Q: An arginine on one of the target's helices sits within hydrogen-bonding reach of two antibody loops. The target is an XRE-family DNA-binding transcriptional regulator from the Chryseobacterium group, and the binder is an antibody Fv.

Target: MQLRIKEVAKRKGYTMVRLSEILKLDATTMSRYNSGTVEPPLSRLEQIAKELDCEIVELLPVGEKFGHWEINGEWLGIRKK

Starting design: VH: QVQLQESGPGLVKPSETLSLTCTVSGFTVSRYIHYWVRQAPGKGLEWLGVISKLGHTMYNTPFTSRLTISVDTSKNQFSLKLSSVTAADTAVYYCARASYNAIDHWGQGTLVTVSS VL: EIVLTQSPDFQSVTPKEKVTITCRASQSVDFALHWYQQKPDQSPKLLIKHADTLESGIPSRFSGSGSGTDFTLTINSLEAEDAATYYCQQSYRLPITFGQGTKLEIK

Predicted complex (target, then binder):
């Protein structure tokens, strides 16, 4: 399952490099979390979300029936398509 | 209404520890990333370190053995300690808040002089 | 670490002229480049964030452009109050670094 860490980080002004550094995570591990190559623990997703000042659900894909709704760089929620 | 204010001694003797506190108001200290930045007289800006929203710290390479940044959420403050100071540490010290990783608010700065 | 080199170091300018300050990074910082204004005896103030986004409350005569390694701060019609030192700063990775500064004075 591919995550949305890179997309949300960019919106919040983080590079993946900097986000990894500030969280004391290896940049390769963070990249693998985002691509779905390695599944992160839920506690790690909580740390990532807190540092990005976002909800955990913003980091998750929402399937084909729903989409993330964003206006002018602000996440407003998850909407049915 | 967002405000950051540095406080601490303006004069520190060589080899002692420089200690500063940043008191913030208008926001909760743990909701933002914070930096300490200094500026020697007539010189440019030098980044000292960061404390993250989770309380993780990272320090600029020259300071890793001497610098401690900490946060006290109950007082809405974060602090800097720089040990074993020399005259080269004389500078105006700024605390700073980052939003979207840009520094959107700076303290007024406090001059710390290292002198016998 | 990423070195930011500003140009020029100093410029004396006439009011109402267009002023351009450049910042070159030693490696790509994508859009993670910010501009600050510092007047004598004052704290720096954020002007432009993320290369081209004007901070709230900053006059529209200020603008920023660039990505990767080459960035520009522009003041389209200089006013006397714009006499200051200008710094670029990258947030691409730690350690955070600043350019050496560009001092603008009024003729």
């Amino acid at each position: 399952m591919q995550l949305r860490i890179k997309e949300v980080a960019k919106r919040k002004g983080y590079t993946m490099v900097r986000l990894s550094e500030i969280l004391k995570l290896d940049a390769t591990t963070m990249s693998r979390y985002n691509s779905g190559t390695v599944e992160p623990p839920l506690s790690r997703l909580e740390q990532i979300a807190k540092e990005l000042d976002c909800e955990i659900v913003e980091l998750l894909p929402v399937g084909e029936k729903f989409g993330h709704w964003e206006i002018n760089g602000e996440w407003l929620g998850i909407r049915k398509k | 209404q967002v405000q950051l204010q540095e406080s601490g001694p303006g004069l520190v003797k060589p080899s002692e520890t420089l200690s500063l506190t940043c008191t913030v108001s208008g926001f909760t200290v743990s909701r933002y990333i914070h930096y300490w930045v200094r500026q020697a007289p007539g010189k440019g800006l030098e980044w000292l370190g960061v404390i993250s929203k989770l309380g993780h710290t990272m320090y600029n390479t020259p300071f890793t053995s001497r610098l401690t940044i900490s946060v006290d959420t109950s007082k809405n403050q974060f602090s800097l300690k720089l040990s074993s100071v020399t005259a080269a540490d004389t500078a105006v010290y700024y605390c700073a808040r980052a939003s979207y990783n840009a520094i959107d608010h700076w303290g007024q700065g406090t001059l710390v002089t290292v002198s016998s | 670490e990423i070195v930011l080199t500003q140009s020029p170091d100093f410029q004396s300018v006439t009011p109402k002229e267009k002023v351009t300050i450049t910042c070159r990074a030693s490696q790509s910082v994508d859009f993670a480049l910010h501009w600050y204004q510092q007047k004598p005896d004052q704290s720096p103030k954020l002007l432009i964030k993320h290369a081209d986004t004007l901070e709230s409350g900053i006059p529209s005569r200020f603008s920023g452009s660039g990505s990767g390694t080459d960035f520009t701060l522009t003041i389209n019609s200089l006013e006397a109050e714009d006499a200051a030192t200008y710094y670029c700063q990258q947030s691409y990775r730690l350690p955070i670094t600043f350019g050496q500064g560009t001092k603008l004075e009024i003729k």

How should I read the comparisons?

A: All structures and binding effects are computed predictions, not experimental measurements. HC and LC mark the binder's heavy and light chains, each numbered sequentially, and residues without a chain label are the target's.

Q: The first round is LC I96->V. Is it correct that this variant is predicted to outperform the start?

A: Correct, and it becomes the running best. Both side chains, in CDR-L3, only graze R18, so the contacts do not explain the gain.

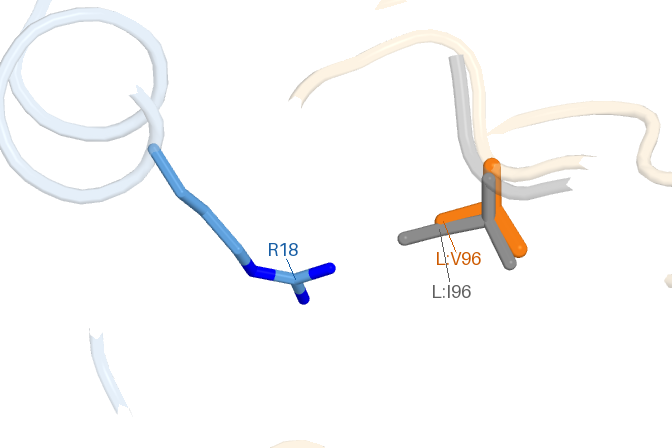
LC I96->V near R18, with the old side chain gray, the new one orange and target residues blue. Throughout, dashed lines are the polar contacts of just the one model drawn; only those that persist from model to model count as bonds in the text.

Q: True or false: LC R93->L/L94->I and the running best are predicted to bind about equally?

A: False; predicted binding is far worse. In CDR-L3, LC R93 lies against V17 and forms a salt bridge with E21, while LC L94 touches E21 and I22 and hydrogen-bonds to E21 through its backbone. The variant cannot be placed reliably. Losing the charge pair may matter, but neither substitution is isolated.

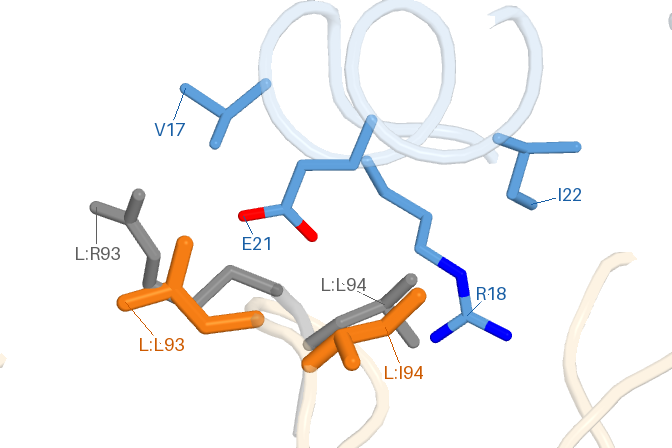
LC R93->L/L94->I with V17, R18, E21 and I22.

Q: Would LC S91->R/V96->Y change predicted binding?

A: Yes, it becomes far weaker. Both original residues just brush R18, and the variant has no dependable pose. Added bulk, or a positive charge beside R18, could be responsible.

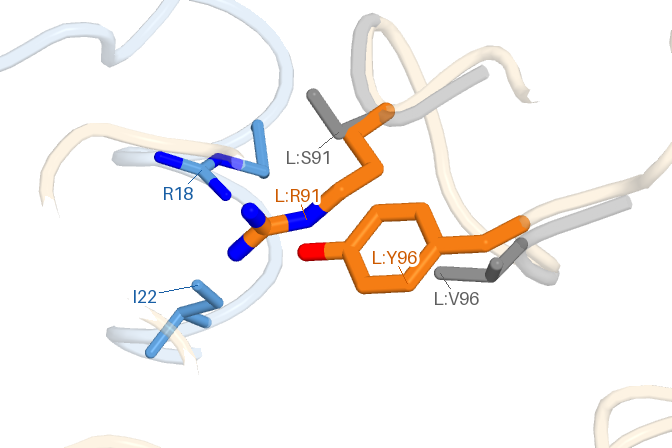
LC S91->R/V96->Y with R18 and I22.

Q: Is HC I33->D expected to outperform the running best?

A: It is, and the substitution is carried forward. This CDR-H1 position gives up packing against Y14 and brings a negative charge near E51, normally a drawback. However, HC K53 gains a hydrogen bond to Y14 and a salt bridge with E51, suggesting that the aspartate helps position the lysine. Packing against R18 also passes from HC N101 to LC L94.

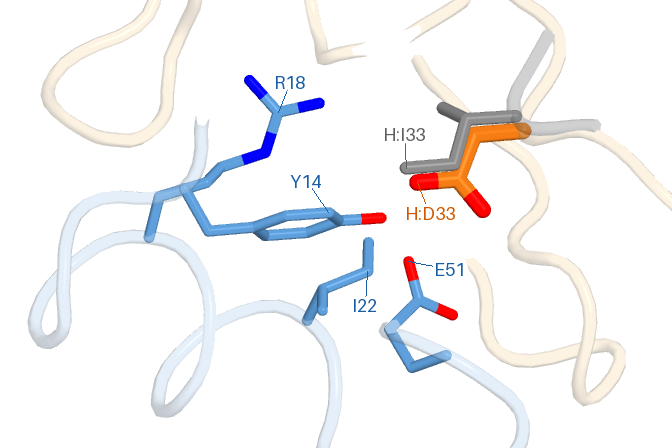
HC I33->D with Y14, R18, I22 and E51.

Q: Suppose I claim that HC Y35->H leaves predicted binding about equal. True or false?

A: False; it is modelled as far worse. The CDR-H1 tyrosine hydrogen-bonds to R18, which histidine hardly reaches, probably because it is shorter. HC N101 and LC S91 pick up contacts with R18, but HC V50 loses its packing against I22.

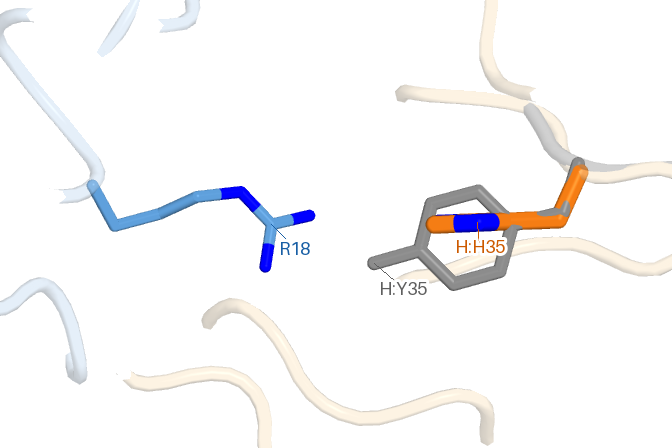
HC Y35->H with R18.

Q: Would LC Y92->I bind any differently from the running best?

A: Yes, far more weakly in the prediction. This CDR-L3 position keeps its backbone hydrogen bond and packing with T15 but loses V17. The broad ring seems to span both residues in a way isoleucine cannot, and new backbone hydrogen bonds elsewhere, to K50 and R18, do not compensate.

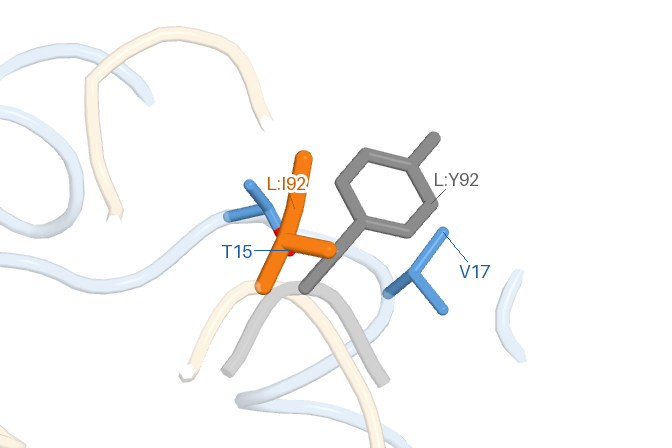
LC Y92->I with T15 and V17.

Q: Is it correct to expect HC Y35->R to beat the running best?

A: Incorrect; predicted binding falls far short, and no trustworthy pose emerges. Replacing a hydrogen-bond partner of R18 with another arginine plausibly introduces repulsion.

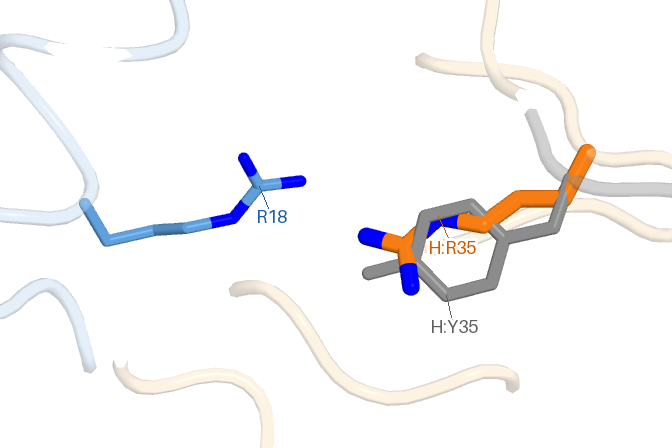
HC Y35->R with R18.

Q: This round pairs LC F31->Y/S91->E. Is it true that modelled binding stays about level?

A: No, it is far worse. LC position 31, in CDR-L1, makes no lasting target contact either way. LC E91 turns a glancing contact with R18 into a salt bridge, and HC D33 forms one with R18 too. Those contacts do not explain the loss. Stripping water from clustered charges may be costly, though the two substitutions cannot be separated.

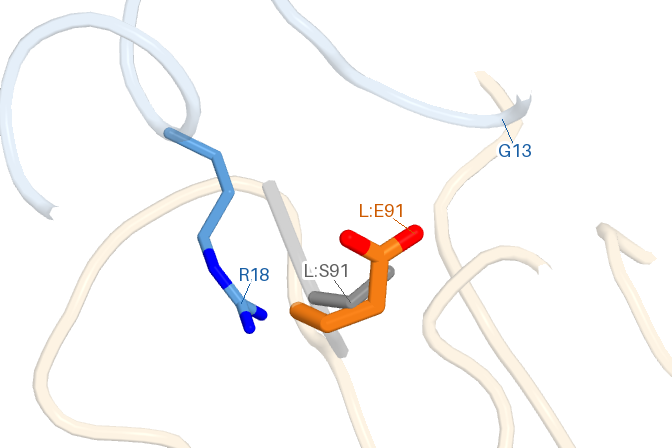
LC S91->E with G13 and R18.

Q: Would LC L94->W make a difference?

A: Yes, expected binding is far weaker. In the running best, the leucine nestles against R18, E21 and I22, with its backbone hydrogen-bonded to E21. Tryptophan yields no reliable placement, perhaps because its large, rigid rings fit poorly against this helix.

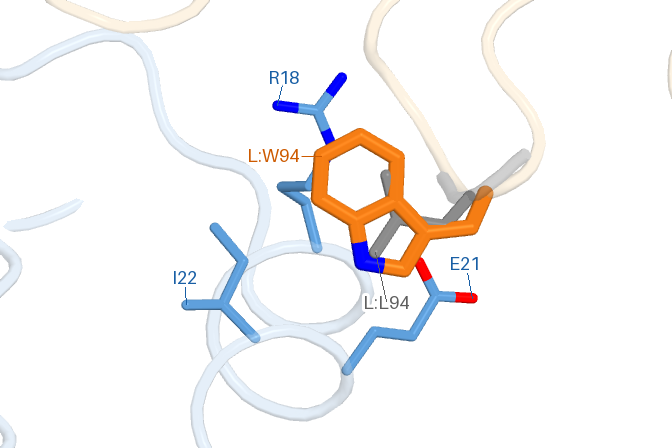
LC L94->W with R18, E21 and I22.

Q: Does LC L94->H outperform the running best?

A: No, it is predicted to bind worse. The backbone bond to E21 survives, but the leucine's packing disappears. HC M58 shifts from K24 to E21 and I22, while HC V50 and HC S52 lose I22. A flat, polar ring appears to be a poor replacement for leucine's nonpolar branch.

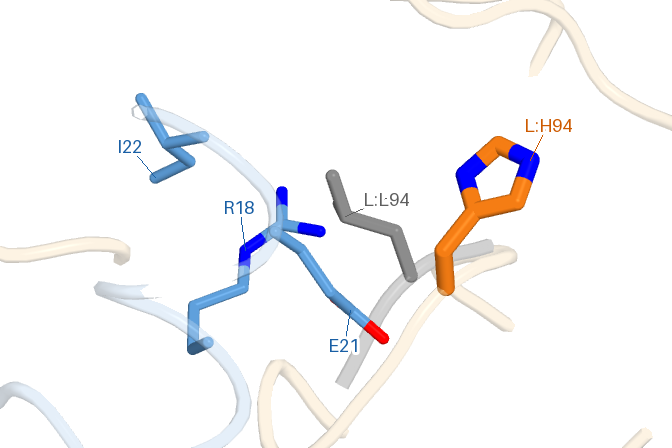
LC L94->H with R18, E21 and I22.

Q: True or false: LC L94->Y roughly matches the running best?

A: False; computed binding is far worse. Tyrosine keeps the leucine's contacts and adds a hydrogen bond to R18, which also gains contacts from HC N101 and LC S91. Yet HC V50 loses I22 and HC M58 loses K24, as with histidine. A ring here may therefore disturb heavy-chain packing.

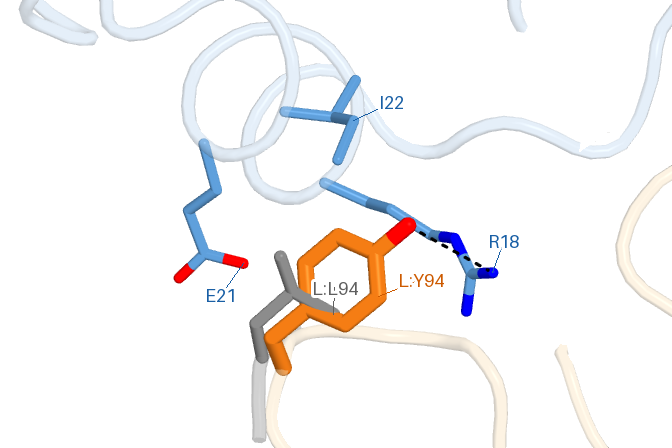
LC L94->Y with R18, E21 and I22.

Q: Would HC D33->P alter predicted binding?

A: Yes, it is far weaker. Proline removes the like charge near E51 but only skims that residue and Y14. HC K53 loses its Y14 hydrogen bond and E51 salt bridge, and new contacts elsewhere with R18 and K10 do not make up for it. Proline may also constrain the loop unfavorably.

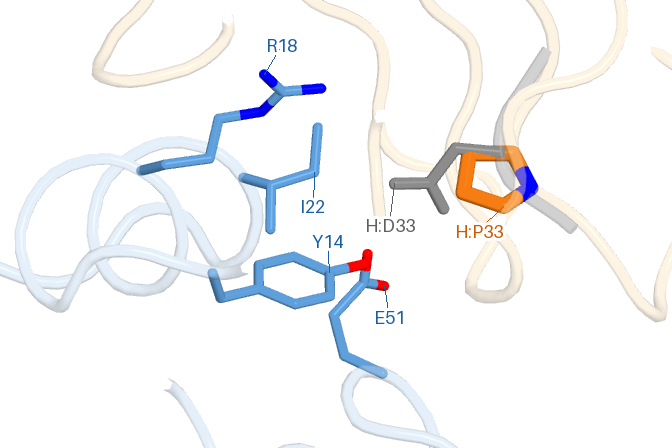
HC D33->P with Y14, R18, I22 and E51.

Q: Is HC D33->S predicted to do better than the running best?

A: No, it does worse. Serine scarcely meets E51, and the same two HC K53 interactions vanish. Isoleucine, proline and serine all lack them, which supports the inference that the negative charge holds the lysine in place.

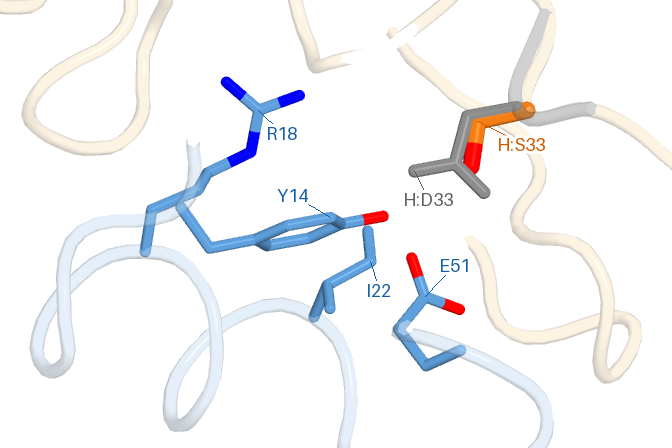
HC D33->S with Y14, R18, I22 and E51.

Q: My claim is that HC Y100->E/N101->E binds about as well as the running best. True or false?

A: False; the prediction is far worse, with no convincing pose. In CDR-H3, HC Y100 rests on K12, while HC N101 touches Y14 and hydrogen-bonds to R18 and the G13 backbone. Glutamates might seem suited to K12 and R18, but they cannot donate a hydrogen bond as asparagine does. Either substitution could be responsible.

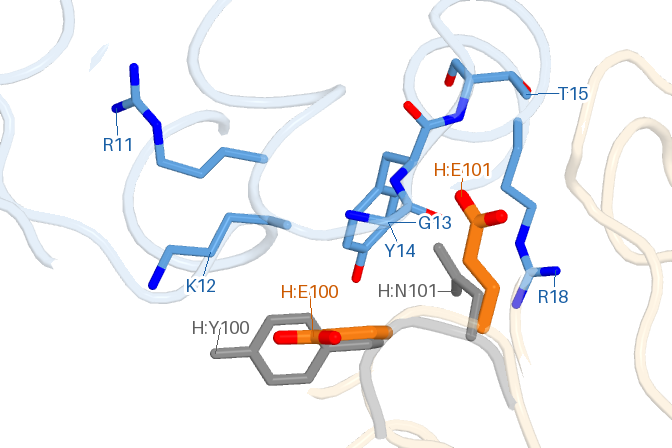
HC Y100->E/N101->E laid onto the earlier design's pose, with R11, K12, G13, Y14, T15 and R18.

Q: Would HC G55->E/Y100->Q bind any differently?

A: Yes, more strongly in the prediction, making it the running best. HC position 55, in CDR-H2, has no persistent target contact before or after. HC Q100 still rests on K12, and HC N101 regains packing against R18. That may contribute, but neither substitution can be credited alone.

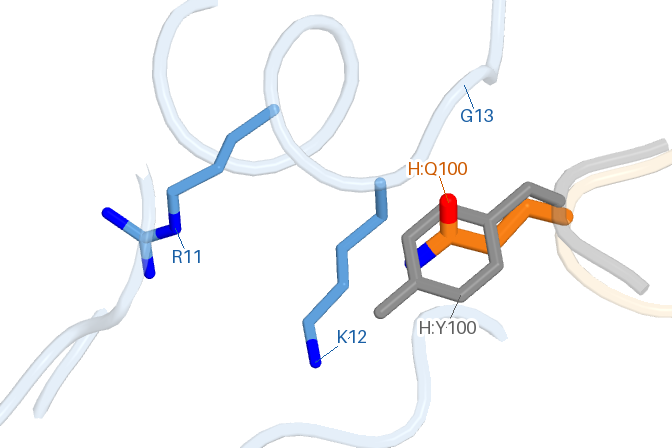
HC Y100->Q with R11, K12 and G13.

Q: Which design ranks highest overall?

A: The one carrying LC I96->V and HC I33->D/G55->E/Y100->Q. It is predicted to bind far better than the start, with a confidently modelled interface.

Final design: VH: QVQLQESGPGLVKPSETLSLTCTVSGFTVSRYDHYWVRQAPGKGLEWLGVISKLEHTMYNTPFTSRLTISVDTSKNQFSLKLSSVTAADTAVYYCARASQNAIDHWGQGTLVTVSS VL: EIVLTQSPDFQSVTPKEKVTITCRASQSVDFALHWYQQKPDQSPKLLIKHADTLESGIPSRFSGSGSGTDFTLTINSLEAEDAATYYCQQSYRLPVTFGQGTKLEIK

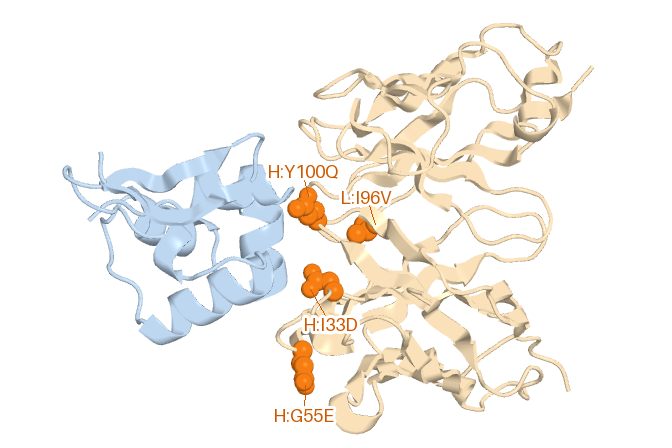
The whole final complex, with the target pale blue, the binder pale orange and side chains that differ from the start as orange spheres.

Q: What does this target want from a binder?

A: Around R18, the predictions favor neutral hydrogen-bond partners, HC Y35 and HC N101, with small residues at LC 91 and LC 96. From T15 to I22, they favor aromatic LC Y92 across T15 and V17, positive LC R93 beside E21, and aliphatic LC L94 against the helix. Near Y14 and E51, they favor HC K53 together with an aspartate at HC 33.

HC R31 pairs with D53, and CDR-H2 covers I22 through K24, Q47 and K50, although no substitution tests those contacts directly. Glutamine can serve at HC 100 against K12, at least alongside HC E55.

The predictions disfavor rings at LC 94, isoleucine at LC 92, histidine or arginine at HC 35, and giving up HC D33. Variants with a charge at LC 91 or HC 101 also fare poorly, though each carries a second substitution. An added hydrogen bond or salt bridge to R18 is no guarantee of better predicted binding.